# Reshaping a nanobody against ApaG

The target is the bacterial protein ApaG: MDSFTTKTYSEITHAIRVSATPFFIDEESSHEQSQYLWAYQIRIENLSPHEVQLKRRHWEILDAYGHKQLIDGDGIIGQQPTIKPGDAIEYTSSAPLPTPSGVMQGYYVMVSNTGEELEVTIPAFSLDSPYQARIIN

The starting design is a nanobody: EVQLVESGGGLVQTGDSLRLSCAASGSISGRVFEAWFRQAPGKQRELVARVLSSGSTNYADFAKVRFTISRDTAKQTVYLQMSSLRPEDTAVYYCAVRTISGRYWGQGTQVTVSS

Folding the sequences together gives this model.
């Protein structure tokens, strides 16, 4: 594991692997204005024998004040991609917070080529920055 | 090589509307946000509006009411709809795209609002 690489979080549900890698974007953030921006890269790998189509996403974003934002929408980045057995897709999206740390988690709703609807877990991952509170003892 | 190409600028009258467009030539993967900035003569370049890859938008105070940023993902095009234009909106308007590794800039399009 590269110690200078951001941490990658991973979970497998219904033989679909979802991996999330967050990146704090310091130059687009302002500590003075309490504006913090992360990018996150998602990789979705279909380890199942069935083709799946991503239909919807659900995200829960918790900031350091304990405020929760819910996102429920169609597809990802304007698309509802189909993933063949053994294939993977990747995309990048972003998360602005008013706090220097937070947590994201959620799930995708996918439909297999058999017609089955699947709830595929997105692993919980922390949004960390150099400005967040530290436990020092 | 990726280039951002702005269009839609021009000379208009106070109170008019304009729609600016920004199209990417080439592929830009991993977009964090698309944005419009502007630079008036003798002033620093300033954010007008941005749209995050999540779909969330941010506007500068002067733009909140009169300007709308939008995105057509299929065409890889971002728009700035400007209405109720004023002489103080006169500037070169720049398209920008942010990725994890940095920003890409267009060459700009001139908007001139006469009284």
């Amino acid at each position: 594991m590269d110690s200078f690489t951001t941490k990658t979080y991973s979970e497998i549900t219904h033989a679909i692997r979802v991996s999330a890698t967050p990146f704090f974007i310091d130059e687009e953030s302002s500590h003075e204005q309490s504006q913090y921006l992360w990018a996150y890269q998602i990789r979705i790998e279909n380890l199942s024998p069935h083709e799946v189509q991503l239909k919807r996403r659900h995200w829960e974003i918790l900031d350091a004040y304990g405020h929760k934002q819910l996102i429920d929408g169609d597809g990802i980045i304007g698309q509802q991609p189909t993933i063949k057995p053994g294939d993977a897709i990747e995309y990048t999206s972003s998360a602005p917070l008013p706090t220097p740390s937070g947590v994201m988690q959620g799930y995708y709703v996918m439909v297999s080529n058999t017609g089955e609807e699947l709830e595929v877990t997105i692993p919980a991952f922390s949004l960390d920055s150099p400005y967040q509170a530290r436990i020092i003892n | 090589e990726v280039q951002l190409v702005e269009s839609g600028g021009g000379l208009v009258q106070t109170g008019d509307s304009l729609r600016l467009s920004c199209a990417a030539s080439g592929s830009i993967s991993g977009r964090v946000f698309e944005a419009w900035f502007r630079q008036a003569p003798g002033k620093q370049r300033e954010l007008v509006a941005r749209v995050l890859s999540s779909g969330s938008t941010n506007y500068a105070d002067f733009a909140k009411v009169r300007f709308t940023i939008s995105r057509d993902t299929a065409k890889q095009t971002v728009y700035l709809q400007m209405s109720s234009l004023r002489p103080e909106d006169t500037a070169v308007y720049y398209c920008a795209v942010r990725t994890i590794s940095g920003r890409y800039w267009g060459q700009g399009t001139q908007v001139t609002v006469s009284s």

Numbering runs sequentially along each chain. A computer model predicts every structure and outcome here, and none comes from an assay.

The nanobody sits on ApaG's strands and a neighboring helix. In its CDR1 loop, Val32 packs against the target's Ile25 and Ala39, and Phe33 against Glu28 and Leu37. In CDR2, Leu52 meets the target's Leu37 and Pro96, while Ser53 hydrogen-bonds to Ser93 and Ser94. In CDR3, Ile100 rests on the target's Phe23 and Ala39, Arg98 forms salt bridges with the helix's Glu27 and Glu28, and Arg103 also pairs with Glu28.

## S29F and R31F

In CDR1, Ser29 has no lasting contact and Arg31 only grazes the target's Thr92. What happens when both become phenylalanine?

The candidate is a better predicted binder and becomes the current lead. Phe29 packs against the target's Ile77, Gln79 and Tyr91 and forms a backbone hydrogen bond with Thr92. The binder's Ile28 gains target Ile77, while its Ile100 leaves Ala39. Phe31 remains peripheral, so burying the ring at 29 is the likelier cause.

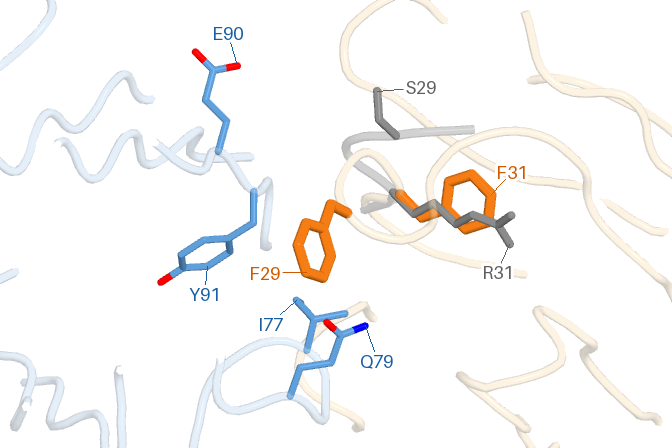
S29F and R31F near target Ile77, Gln79 and Tyr91, with the old binder overlaid on the new pose, old side chains gray, new ones orange and target residues blue. Dashes in these pictures mark polar contacts in a single prediction; the description keeps to bonds found in a majority of the models.

## G30S and S53T

Gly30 brushes the target's Thr92, and Ser53 hydrogen-bonds to its Ser93 and Ser94. How do slightly larger side chains fare?

Predicted binding is about the same, and the current lead stays. Ser30 remains marginal. Thr53 preserves the hydrogen bonds, as its hydroxyl allows, and adds packing on target Ile77 without evident benefit.

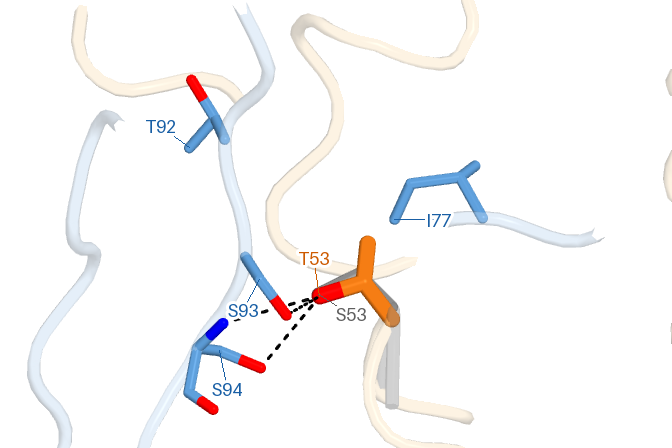
S53T beside target Ile77, Ser93 and Ser94.

## R50Q and S54T

In CDR2, Arg50 skims the target's Glu28 and Leu37, and Ser54 its Ser93 and Ser94. What do glutamine and threonine do here?

They leave predicted binding essentially unchanged and are not kept. Gln50 has no persistent contact and Thr54 only faint ones, so little seems lost or gained.

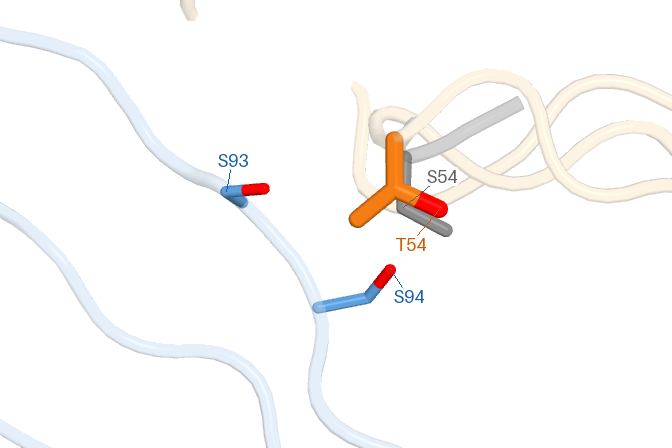
S54T near target Ser93 and Ser94.

## G30F and I100W

Gly30 lies lightly against the target's Thr92, while Ile100 packs on Phe23 and Thr92. What follows from aromatic rings at both positions?

This is a far poorer predicted binder and is dropped. The model cannot place it with confidence, so contacts offer no explanation. Crowding is possible, but either substitution could be responsible.

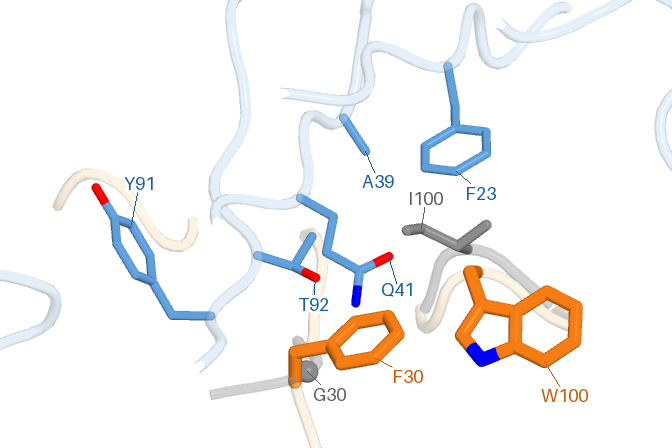
I100W and G30F with target Phe23, Tyr91 and Thr92.

## F33Y and R103G

Phe33 packs on the target's Glu28 and Leu37, and Arg103 pairs with Glu28. What comes of adding a hydroxyl to one and removing the other's side chain?

A far poorer predicted binder results, so the current lead stands. Tyr33 hydrogen-bonds to target Glu28 but leaves Leu37. Gly103 makes no stable contact, and the binder's Arg98 also releases Glu28. Although its Arg50 steps in, disrupted charge pairing probably contributes.

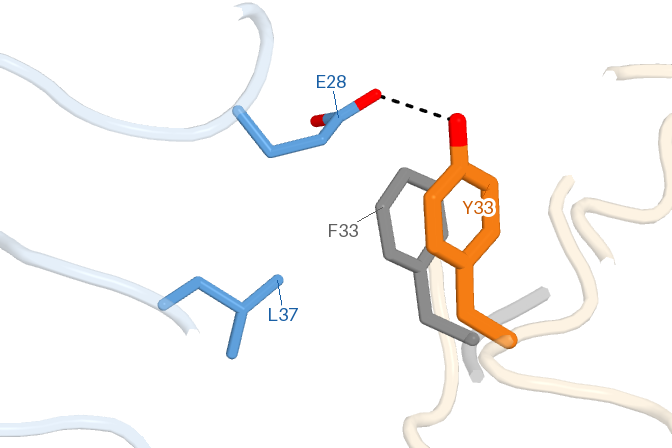
F33Y beside target Glu28 and Leu37.

## F29G and S53R

Phe29 covers the target's Ile77, Gln79 and Tyr91, and Ser53 bonds to Ser93 and Ser94. What if the first shrinks and the second grows?

The candidate is a poorer predicted binder and is set aside. Gly29 retains the backbone bond but no packing, and the binder's Ile28 loses target Ile77. Arg53 rests on target Ser93 without hydrogen bonds. The missing ring is a plausible cause, though not an isolated one.

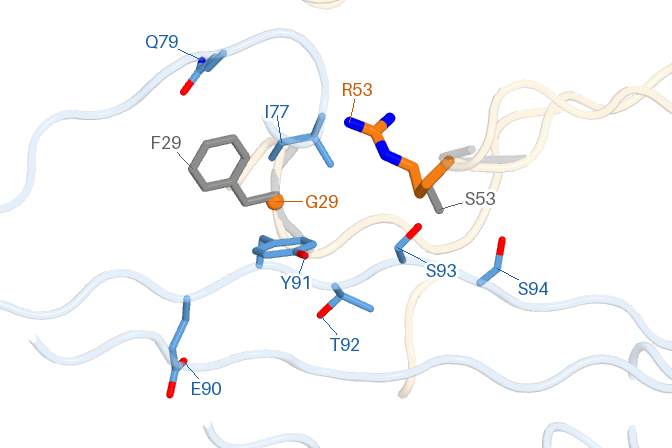
F29G and S53R with target Ile77, Gln79, Tyr91, Ser93 and Ser94.

## G30T and R103N

Gly30 hardly meets the target's Thr92, whereas Arg103 forms a salt bridge with Glu28. How do neutral polar replacements compare?

They make a far poorer predicted binder and are discarded. Thr30 stays marginal, Asn103 finds no partner, and Arg98 again loses target Glu28. This repetition suggests that Arg103 helps hold CDR3 against the acidic helix.

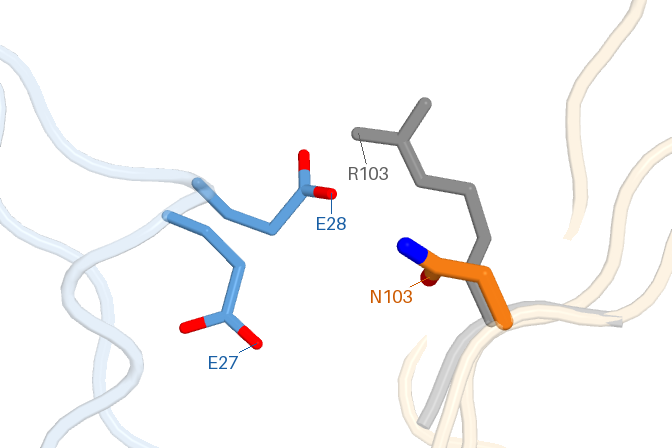
R103N near target Glu27 and Glu28.

## F29W and F33N

Phe29 lies on the target's Ile77, Gln79 and Tyr91, and Phe33 on Glu28 and Leu37. What happens with tryptophan at 29 and asparagine at 33?

The pair gives a poorer predicted binder, leaving the current lead in place. Trp29 keeps the packing and adds target Ile76. Asn33 trades its packing for a hydrogen bond to target Glu28, which Arg50 also reaches, and Val32 loses target Ile25. Lost nonpolar contact around position 33 is the likelier cost.

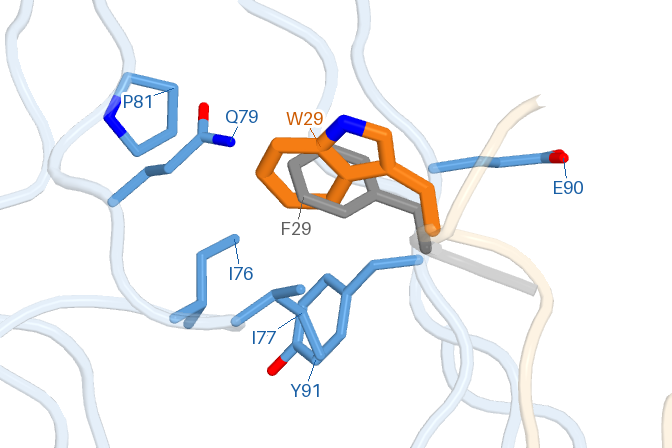
F29W against target Ile76, Ile77, Gln79 and Tyr91.

## R98K and I100A

Arg98 pairs with the target's Glu28, and Ile100 sits on Phe23 and Thr92. What is the effect of lysine and alanine in CDR3?

The result is a far poorer predicted binder, which is not kept. No reliable pose emerges, so the cause is unclear. Alanine offers less packing surface and lysine fewer hydrogen-bonding options, and either could matter.

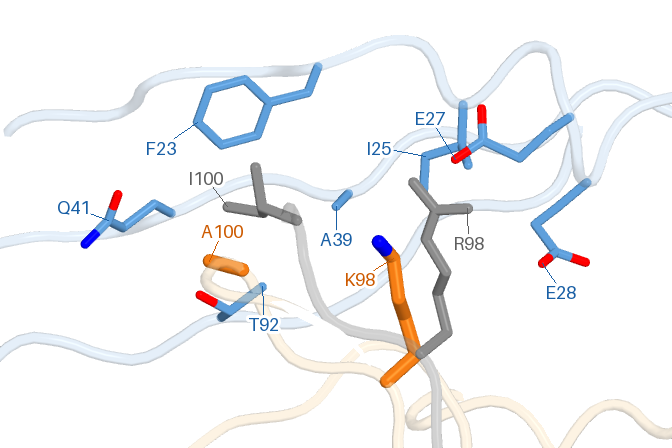
R98K and I100A with target Phe23, Glu27, Glu28 and Thr92.

## E34M and S53A

Glu34 in CDR1 has no regular partner, while Ser53 bonds to the target's Ser93 and Ser94. What if both turn nonpolar?

This candidate is a better predicted binder and takes over as the current lead. Met34 also stays off the target, and Ala53 packs on target Ser93 without the hydrogen bonds. Contacts do not explain the gain, though removing a negative charge may suit this acidic target.

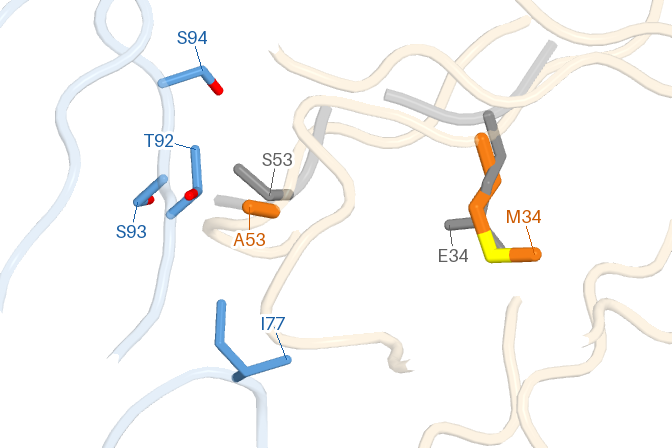
S53A and E34M with target Thr92, Ser93 and Ser94.

## F29Y, F31A and S54R

Phe29 packs on the target's Ile77, Gln79 and Tyr91. Phe31 grazes its Thr92, and Ser54 its Arg57 and Ser93. How do tyrosine, alanine and arginine fare together?

They yield a far poorer predicted binder and are dropped. Tyr29 hydrogen-bonds to target Gln79 but loses Ile77, and Ala31 remains peripheral. Arg54 reaches target Ile71 and the Ser94 backbone. Lost packing or repulsion from target Arg57 might contribute, but the effects cannot be separated.

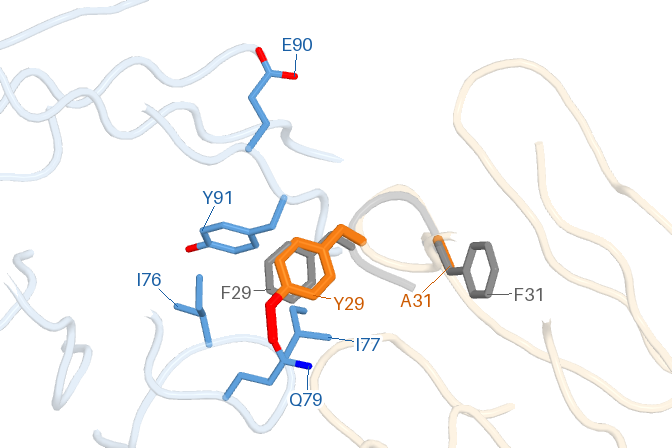
F29Y and F31A near target Ile77, Gln79 and Tyr91.

## L52V and S54G

Leu52 rests on the target's Pro96, and Ser54 brushes Arg57 and Ser93. What does trimming both do?

It produces a far poorer predicted binder, so the current lead remains. Val52 leaves target Pro96 and only skims Ser94, while the Gly54 backbone bonds to target Arg57. A shorter side chain and a more flexible loop may seat CDR2 less well.

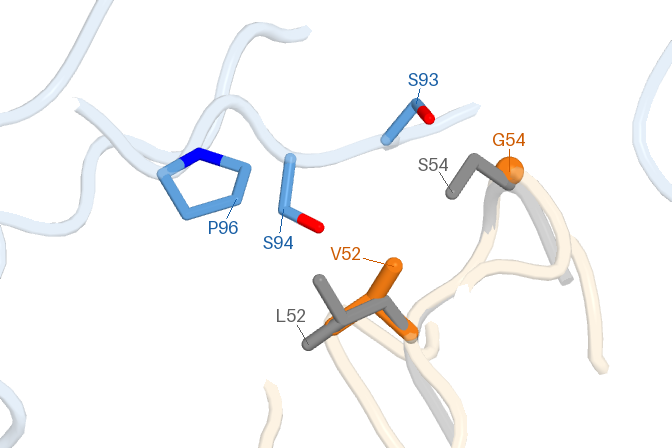
S54G and L52V near target Ser93, Ser94 and Pro96.

## L52V and R98K

Leu52 contacts the target's Pro96, and Arg98 bridges Glu27 and Glu28. What happens when these conservative substitutions meet?

The combination is a far poorer predicted binder and is set aside. Val52 reaches target Leu37 and Pro96 this time, but Lys98 holds only Glu27, leaving Arg50 to join Glu28. The binder's Phe33 loses target Leu37, and its Ile28 loses Ile77. Arginine's broad charged tip may span the helix better, although valine could share the blame.

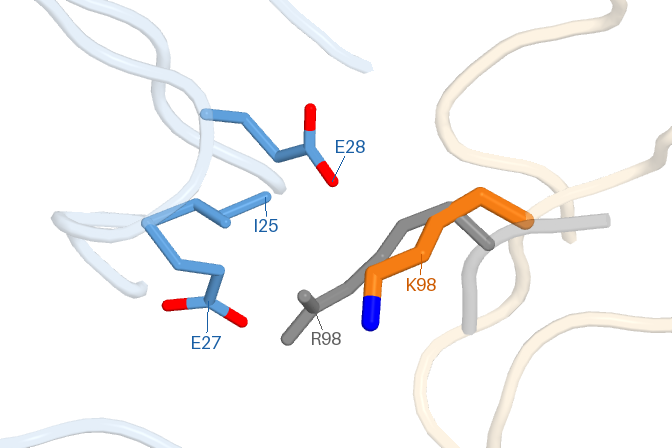
R98K beside target Glu27 and Glu28.

## V32I, T57I and I100L

Val32 packs on the target's Ile25 and Ala39, and Ile100 on Phe23 and Thr92. The binder's Thr57, in CDR2, has no steady partner. How do these aliphatic substitutions compare?

Predicted binding barely moves, and none is retained. Ile32 keeps target Ala39, loses Ile25 and gains a backbone bond to Ser94. Ile57 stays clear, and Leu100 reproduces the old packing. Similar shapes seem interchangeable here.

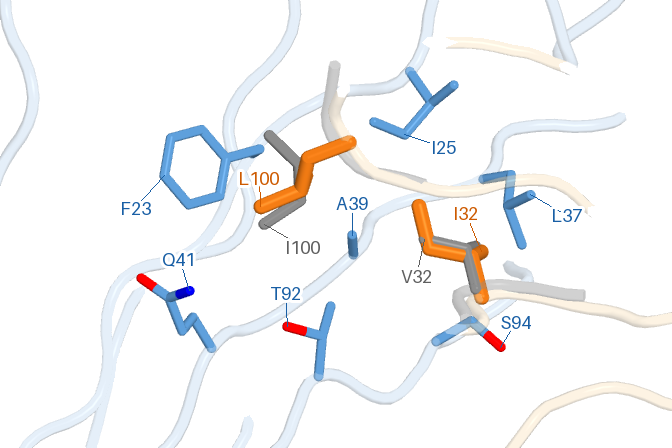
I100L and V32I with target Phe23, Ile25, Ala39, Thr92 and Ser94.

## F29W, G30R and S54P

Phe29 sits on the target's Ile77, Gln79 and Tyr91. Gly30 grazes its Thr92, and Ser54 its Arg57 and Ser93. What do tryptophan, arginine and proline bring?

They give a better predicted binder, which becomes the current lead. Trp29 trades target Ile77 for Ile76 and Pro81 while keeping its other contacts. Arg30 forms a salt bridge with target Glu90, and Pro54 remains peripheral. Broader packing, charge pairing and a stiffer loop could each help.

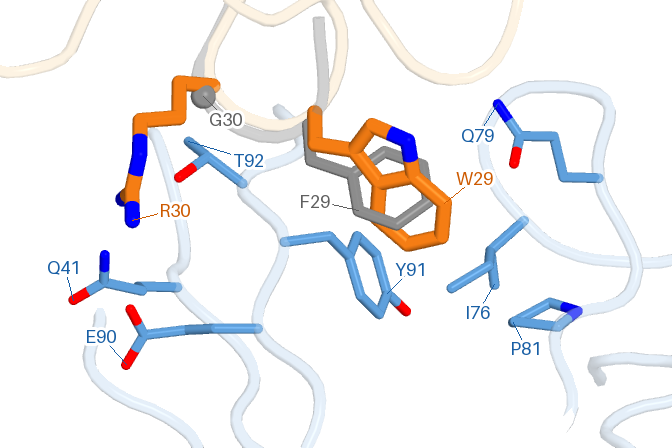
F29W and G30R with target Ile76, Gln79, Pro81, Glu90 and Tyr91.

## The final design

The best design carries S29W, G30R, R31F, E34M, S53A and S54P. It is a far better predicted binder than the start, with a confidently modelled interface.

Its sequence is: EVQLVESGGGLVQTGDSLRLSCAASGSIWRFVFMAWFRQAPGKQRELVARVLAPGSTNYADFAKVRFTISRDTAKQTVYLQMSSLRPEDTAVYYCAVRTISGRYWGQGTQVTVSS

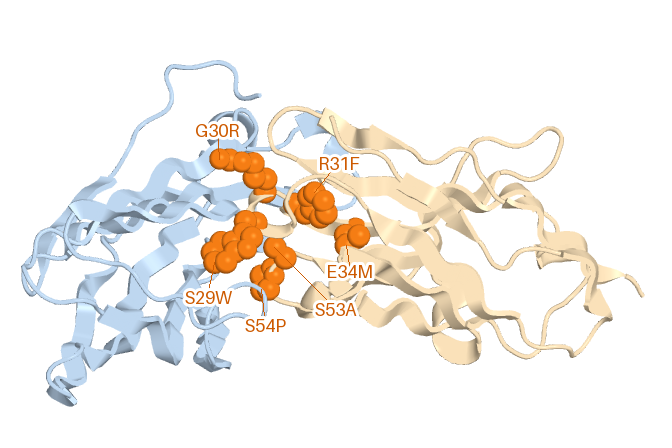
The final complex, with ApaG pale blue, the nanobody pale orange and side chains that differ from the start as orange spheres.

## What does ApaG want from a binder?

The predictions favor phenylalanine or tryptophan at binder position 29, covering the target's Gln79 and Tyr91, with Ile28 on target Ile77. They favor arginines at 98 and 103 facing the target's Glu27 and Glu28, and possibly at 30 facing Glu90.

Nonpolar side chains complete the modelled interface: valine or isoleucine at 32, phenylalanine at 33, leucine at 52, and isoleucine or leucine at 100. Position 53 can be small and needs no hydroxyl.

The predictions argue against replacing Arg98 or Arg103, shortening Leu52, making position 33 polar, removing the ring at 29, or greatly resizing position 100. Every substitution was tried alongside another, so these preferences remain inferences.